Side-chain swaps in a minibinder against a GNAT family N-acetyltransferase

The starting design is a 91-residue minibinder that lays its third and fourth helices against a GNAT family N-acetyltransferase from Alcaligenaceae. All structures and effects on binding described here come from computed models of the complex, not from measurement.

Target sequence: MLVEAASLCLVDQDLTLRLDITCHHNPVEGWPAFYQFSMQQNDQIAGVIHLRIGDQAELTGHLGHIGYEVFPDFRGQRFALRATQLLLPLARQNGLQELWITCNPDNVPSLKTCMRLGADYIDQVPVPEDCPMYERGERVKCRFRLRL

Starting design: GFEKYLKQAKNILGLDDKKLEKVEKKLEKLKNKKDEDDIVAFLGVIIIGVLIDDDDDDNDDDDEELSKKFKKFYKKVFELKEEELKKKKKK

Folding the sequences together gives this model.
């Protein structure tokens, strides 16, 4: 069961995370539970970040607990790093003892984010063939682990 | 060992000799602990770690261009690894 987050004030200077979606675990479809936040700067939507909660194999495999996108006009302000840092207390409140983050091996901004976050690089894992990532041409994910 | 990969890091990623020495030292440390296939998987992460440690500006404006260079770099690394595997099988 996801911790209630609707009243959380998640702010780092000019960056605000606004909760868009809370989706509880769906055992019929097998999805992990997750929060979706928008990243906002000065009332503009700068990106999106997901926090996925669970211990399913995909979360410690190719998916990770954190997924994000910073829109092109808002890059270069370390929003992915800052947004992830803002979500660490919520991840702890949901009982996560470690946070897994994955990225493509050639995704330099995300690699830097994981390293600046202090996460440990673990290995690379294949993207499953029945995954939308595979359809997009992604074949391998670097896995990082942050102890909470 | 790692000379062919370090050559590509210099040529494609533009690493100077100081950075190449740091990368090489970290790769040698891993060689004592991990299989060669694992070391290749660590190569990009080691390179990014060295770039971060060199008192780089917090401004990441050229990260998109560097990502394109990393794509080229990995393509070449995989080609070199495939060529080695073909030589092993033929022998």
């Amino acid at each position: 069961m996801l911790v209630e987050a609707a009243s959380l004030c998640l702010v780092d200077q000019d960056l605000t995370l606004r909760l868009d979606i809370t989706c509880h675990h769906n055992p019929v479809e097998g999805w992990p539970a997750f929060y979706q936040f928008s990243m906002q700067q000065n009332d503009q939507i700068a990106g999106v970040i997901h926090l996925r909660i669970g211990d399913q194999a995909e979360l410690t495999g190719h998916l990770g607990h954190i997924g994000y996108e910073v829109f092109p006009d808002f890059r270069g302000q370390r929003f992915a790093l800052r947004a992830t840092q803002l979500l660490l207390p919520l991840a702890r409140q949901n009982g996560l003892q470690e946070l897994w983050i994955t990225c493509n091996p050639d995704n330099v901004p995300s690699l830097k984010t994981c390293m600046r976050l202090g996460a440990d690089y673990i290995d690379q894992v294949p993207v499953p063939e029945d995954c939308p990532m595979y359809e997009r041409g992604e074949r391998v994910k670097c896995r990082f682990r942050l102890r909470l | 060992g790692f000379e062919k990969y370090l050559k590509q890091a210099k040529n494609i990623l533009g690493l100077d000799d100081k950075k190449l020495e740091k990368v090489e030292k970290k790769l040698e440390k891993l060689k004592n602990k991990k299989d060669e296939d694992d070391i290749v998987a660590f190569l990009g992460v080691i390179i990014i770690g060295v770039l971060i440690d060199d008192d780089d500006d917090d401004n990441d404006d050229d990260d998109e261009e560097l990502s394109k260079k990393f794509k080229k770099f990995y393509k070449k690394v995989f080609e070199l690894k495939e060529e080695e595997l073909k030589k092993k099988k033929k022998k």

The binder's third helix rests on a largely nonpolar surface that includes target Leu111, Met115 and Tyr121. Its fourth helix surrounds target Val108, while acidic side chains near the start of that helix pair with target Arg75, Arg78, Lys112 and Arg116.

With valine in place of binder Ile52, predicted binding stays about the same. The smaller side chain still meets target Lys112 and Met115, and contacts elsewhere are both gained and lost. The starting design remains the running best.

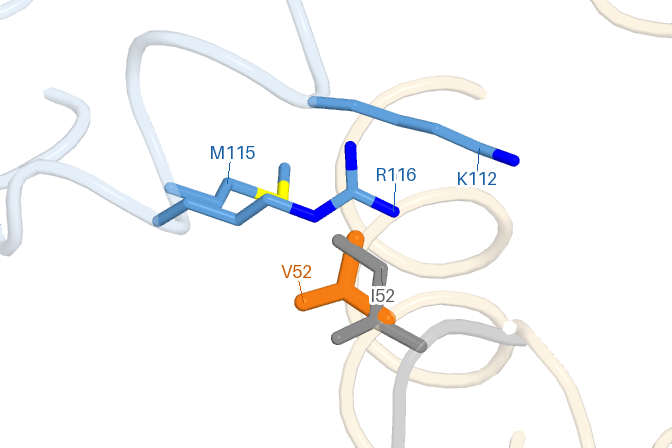
Valine (orange) in place of Ile52 (gray), beside target Lys112, Met115 and Arg116 (blue). Here and below, any dashes link polar atoms that lie close in one sampled model; the text counts only contacts that most of the models share.

For isoleucine in place of Asp63 with histidine in place of Phe70, the prediction is that binding deteriorates sharply. Both original residues touch target Val108, and Asp63 also forms a salt bridge with target Lys112. The mutant cannot be placed reliably, so lost charge pairing and poorer nonpolar cover are both possible causes.

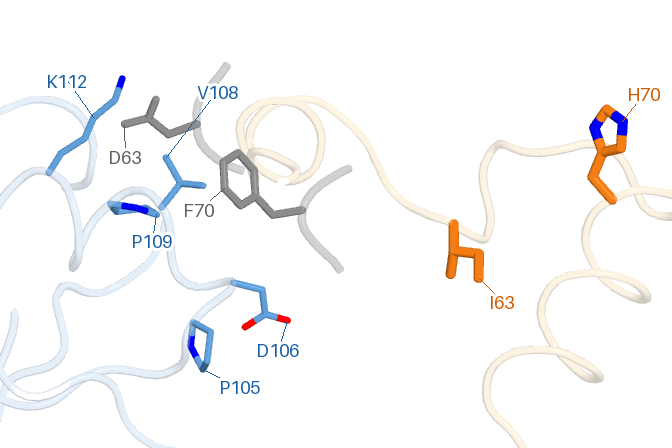
Isoleucine and histidine in place of Asp63 and Phe70, laid onto the earlier design's pose near target Asp106, Val108 and Lys112.

The binder bearing threonine in place of Val45 and glutamine in place of Ser67 is predicted to underperform the running best. Val45 lies against target Met115 and Tyr121, and Ser67 hydrogen-bonds to the backbone of target Asp106 and Val108. No dependable pose emerges; added polarity at the first site or added length at the second could be responsible.

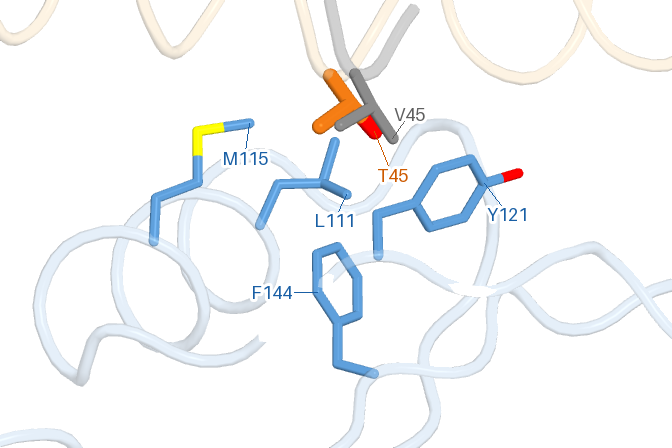
Threonine in place of Val45, with target Leu111, Met115, Tyr121 and Phe144.

Glutamate in place of Asp60 amounts to a neutral change in predicted binding. The aspartate forms salt bridges with target Arg78, Lys112 and Arg116, whereas the glutamate finds no consistent partner. The contacts do not explain why this loss is tolerated, and the swap is not kept.

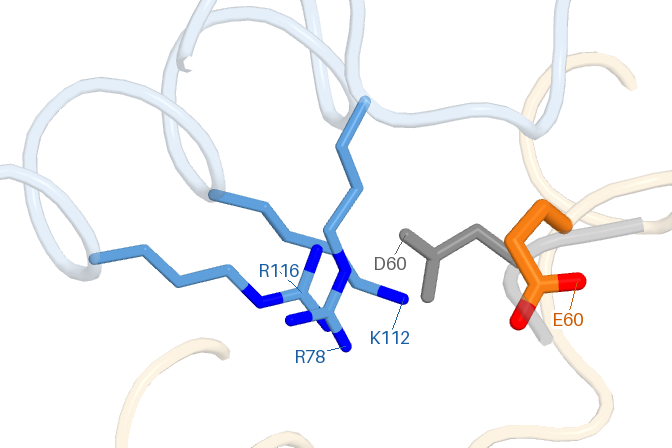
Glutamate in place of Asp60, with target Arg78, Lys112 and Arg116.

Taken alone, histidine in place of Phe42 is expected to give tighter binding than the running best. Either ring rests against target Tyr121, so the contacts offer no clear reason, though a smaller, more polar ring may suit the tyrosine's surroundings. This mutant becomes the running best.

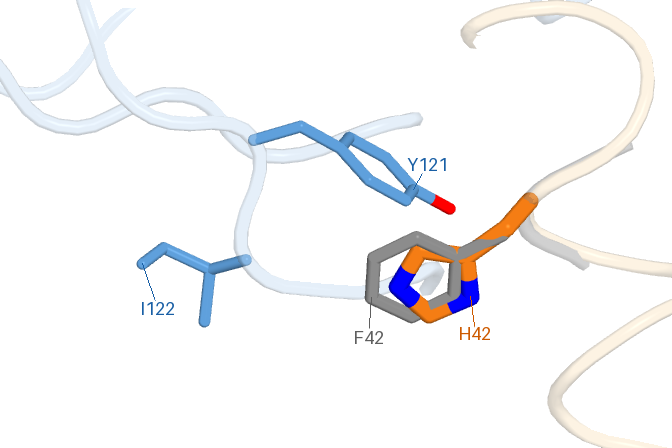
Histidine in place of Phe42, with target Tyr121 and Ile122.

If leucine is put in place of Ile48 and tyrosine in place of Phe70, predicted binding falls steeply. Ile48 sits among target Val108, Leu111, Lys112 and Met115, and Phe70 covers target Asp106 and Val108. These conservative swaps leave the pose uncertain, suggesting that at least one site is sensitive to shape or polarity.

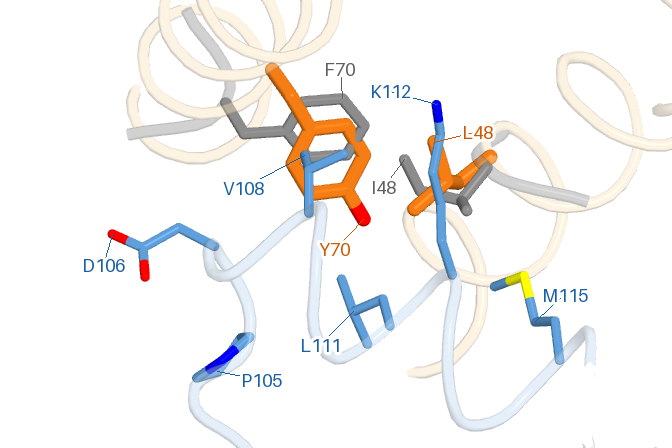
Leucine and tyrosine in place of Ile48 and Phe70, with target Asp106, Val108, Leu111 and Met115.

For valine in place of Ile52, now alongside His42, the result is that predicted binding improves. Valine keeps the contacts with target Lys112 and Met115. Elsewhere, binder His42 gains a hydrogen bond to target Tyr121 and touches target Asp123, while binder Ile48 leaves target Lys112. Since the same swap is neutral with Phe42, its benefit may lie in letting the helix settle to suit the histidine. It is carried forward.

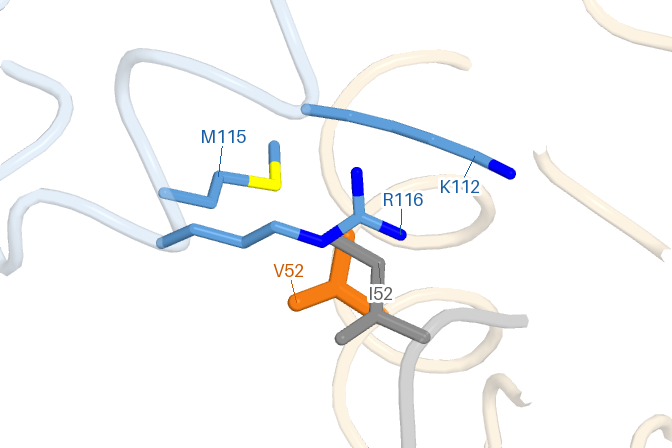
Valine in place of Ile52, with target Lys112, Met115 and Arg116.

The mutant with alanine in place of Val45 and tyrosine in place of Ser67 falls far short of the running best in predicted binding. It has no trustworthy pose. Alanine would offer target Tyr121 less surface, and tyrosine may be too bulky where serine bonds to the target backbone, but the two effects cannot be separated here.

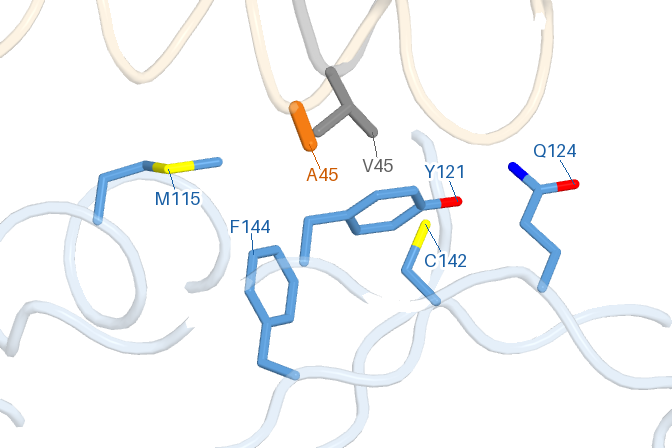
Alanine in place of Val45, with target Met115, Tyr121 and Phe144.

Glutamine in place of Asn59 with tyrosine in place of Leu66 is a large predicted setback. Binder position 59, previously without a stable contact, now just grazes target Gly76. Tyrosine meets target Val108 as leucine does, but binder Asp63 stops packing against target Val108 and Lys112, and His42 loses target Asp123. The larger ring may be crowding the fourth helix.

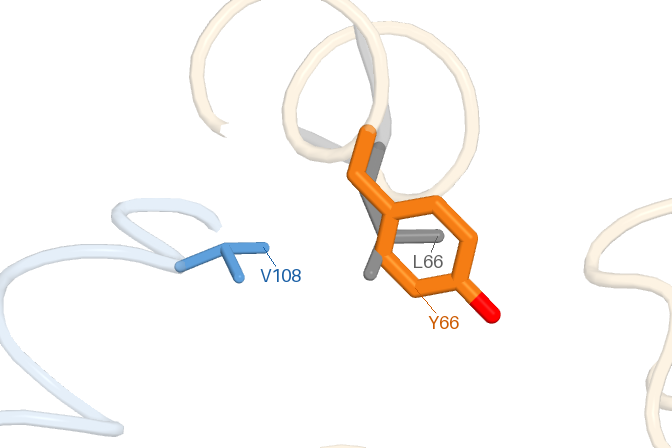
Tyrosine in place of Leu66, with target Val108.

On its own, glutamate in place of Asp63 is expected to weaken binding. It retains the salt bridge to target Lys112 and the contact with target Pro109, but no longer nestles against Val108 or Lys112, and binder Asp60 loses its bridge to target Arg78. Length appears to matter here even when charge is preserved.

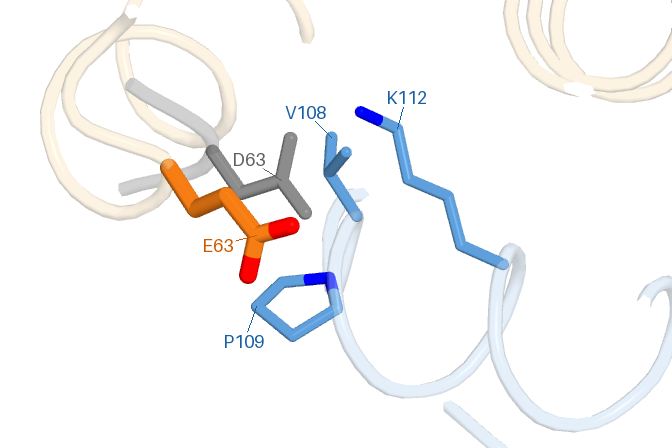
Glutamate in place of Asp63, with target Val108, Pro109 and Lys112.

When alanine in place of Val45 is the only swap, predicted binding goes down. Alanine still touches target Tyr121, but binder His42 loses its hydrogen bond to that residue and its contact with target Asp123. Gains at binder Ala41 and Ile48 apparently do not compensate, so valine's bulk may help position the helix.

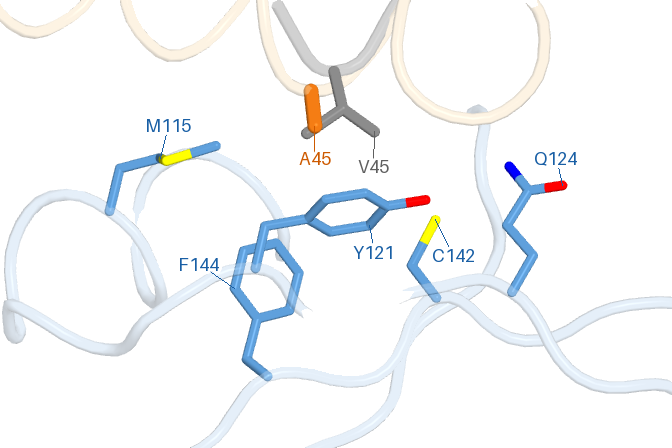
Alanine in place of Val45, with target Met115, Tyr121 and Gln124.

For isoleucine in place of Asp63 with alanine in place of Ser67, the computed outcome is much weaker binding. The new side chains can make neither the salt bridge to target Lys112 nor the hydrogen bonds to the backbone of target Asp106 and Val108. Either loss could explain why no convincing pose is found.

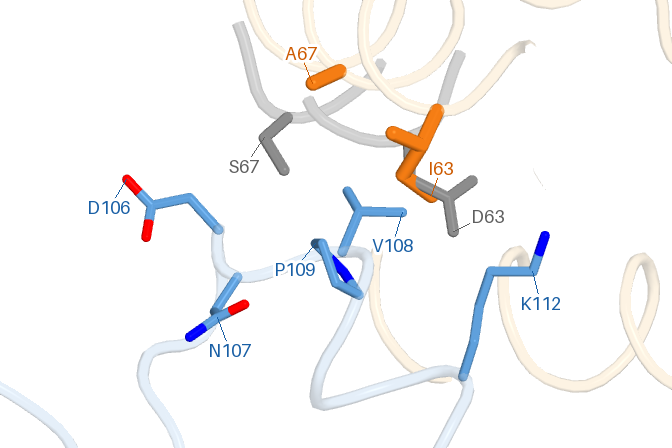
Isoleucine and alanine in place of Asp63 and Ser67, with target Asp106, Val108 and Lys112.

The binder bearing arginine in place of Ile48 and alanine in place of Lys71 is predicted to perform far below the running best. Its placement is unresolved. Arginine would bring a charge to the nonpolar target Leu111 and Met115, while alanine removes a lysine that touches target Asp106; both may be costly.

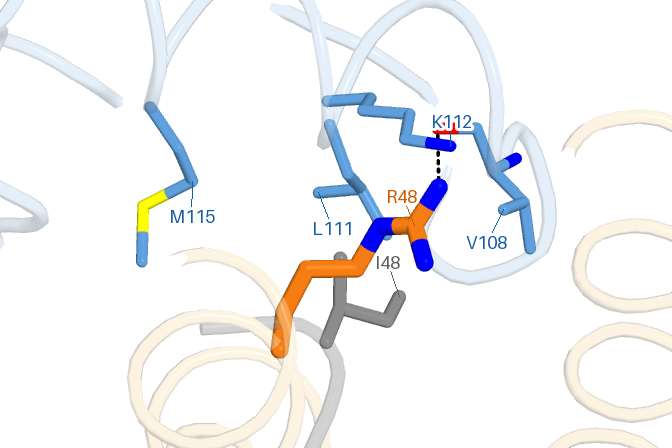
Arginine in place of Ile48, with target Val108, Leu111, Lys112 and Met115.

Glutamate in place of Asp60, now with His42 and Val52, is again predicted to be neutral. The aspartate bridges target Arg78 and Arg116. Glutamate gives up Arg116 but keeps the bridge to Arg78, hydrogen-bonds to its backbone and lies against it and target Gly76. The exchange seems to balance, and the running best is unchanged.

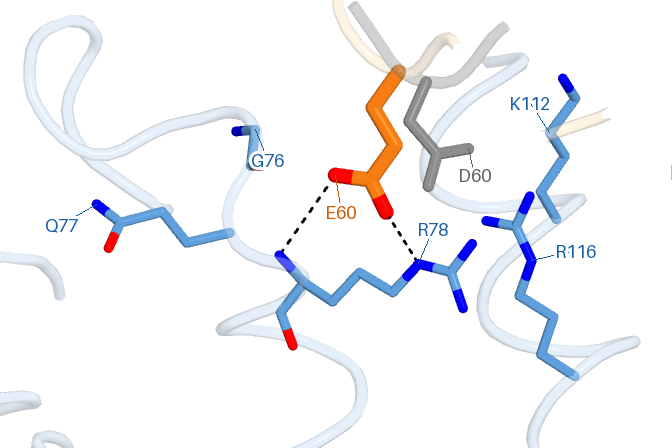
Glutamate in place of Asp60, with target Gly76, Arg78 and Arg116.

Taken together, threonine in place of Ala41 and glutamate in place of Asp55 are expected to tighten binding. Where alanine only brushes target Gln124, threonine makes a backbone hydrogen bond to it. Binder position 55 has no lasting contact before or after, but Asp58 in the same loop gains salt bridges to target Arg78 and Arg116. Binder Ile48 regains target Lys112, and His42 loses target Asp123. Neither swap can be credited alone, and both are kept.

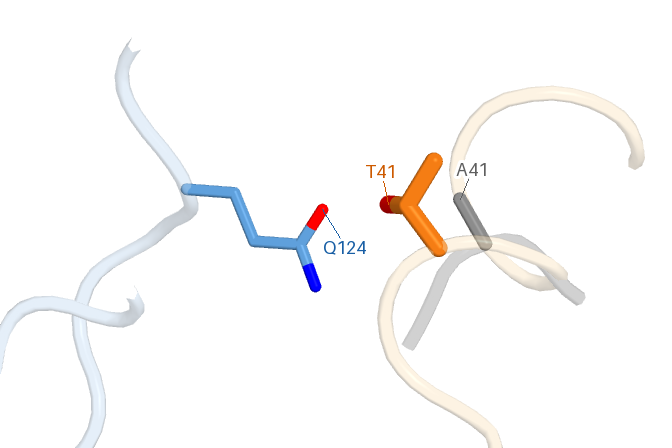
Threonine in place of Ala41, with target Gln124.

With glutamate in place of both Asp38 and Asp60, predicted binding goes up. Neither acid at binder position 38 holds a contact with the target. Glu60 preserves the bridges to target Arg78 and Arg116 and lies along both arginines instead of target Gly76, although binder Val45 and Ile48 lose target Met115 and Lys112, respectively. As Glu60 alone is neutral in earlier designs, the gain may depend on Glu38 or on the swaps at positions 41 and 55. Both glutamates are kept.

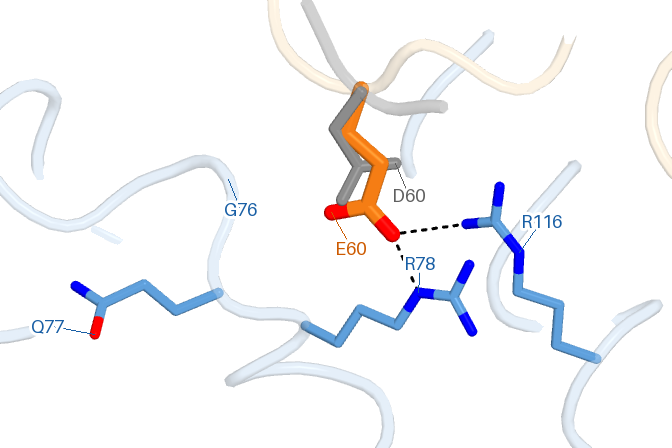
Glutamate in place of Asp60, with target Gly76, Gln77, Arg78 and Arg116.

This mutant is the best design overall. It carries Glu38, Thr41, His42, Val52, Glu55 and Glu60, has a confidently modelled interface, and is predicted to bind far better than the starting design.

Final design: GFEKYLKQAKNILGLDDKKLEKVEKKLEKLKNKKDEDEIVTHLGVIIIGVLVDDEDDDNEDDDEELSKKFKKFYKKVFELKEEELKKKKKK

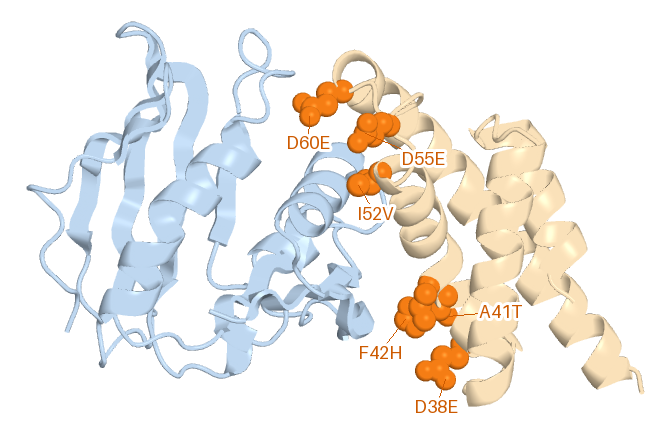
The final complex, with the target pale blue, the binder pale orange and the side chains that differ from the start as orange spheres.

The predictions favor a binder that covers the target's nonpolar surface from Val108 to Tyr121 and meets its basic edge with acids. On the third helix, this means histidine at 42 and valine at 45 against target Tyr121, with isoleucine at 48 and, once His42 is present, valine at 52 against target Met115. On the fourth, it means a short acid at 63 for target Lys112, a small hydrogen-bond donor at 67 for the target backbone, and leucine at 66 and phenylalanine at 70 over target Val108. Acids at binder positions 58, 60 and 64 pair with the target's arginines. Thr41 with Glu55, and Glu38 with Glu60, are supported only as pairs.

The predictions argue against shrinking binder Val45 or lengthening Asp63. They also caution against charge or altered branching at 48, a nonpolar residue at 63, a bulky ring at 66, replacing the serine at 67 and more polar rings at 70, although each of these cautions rests on double mutants.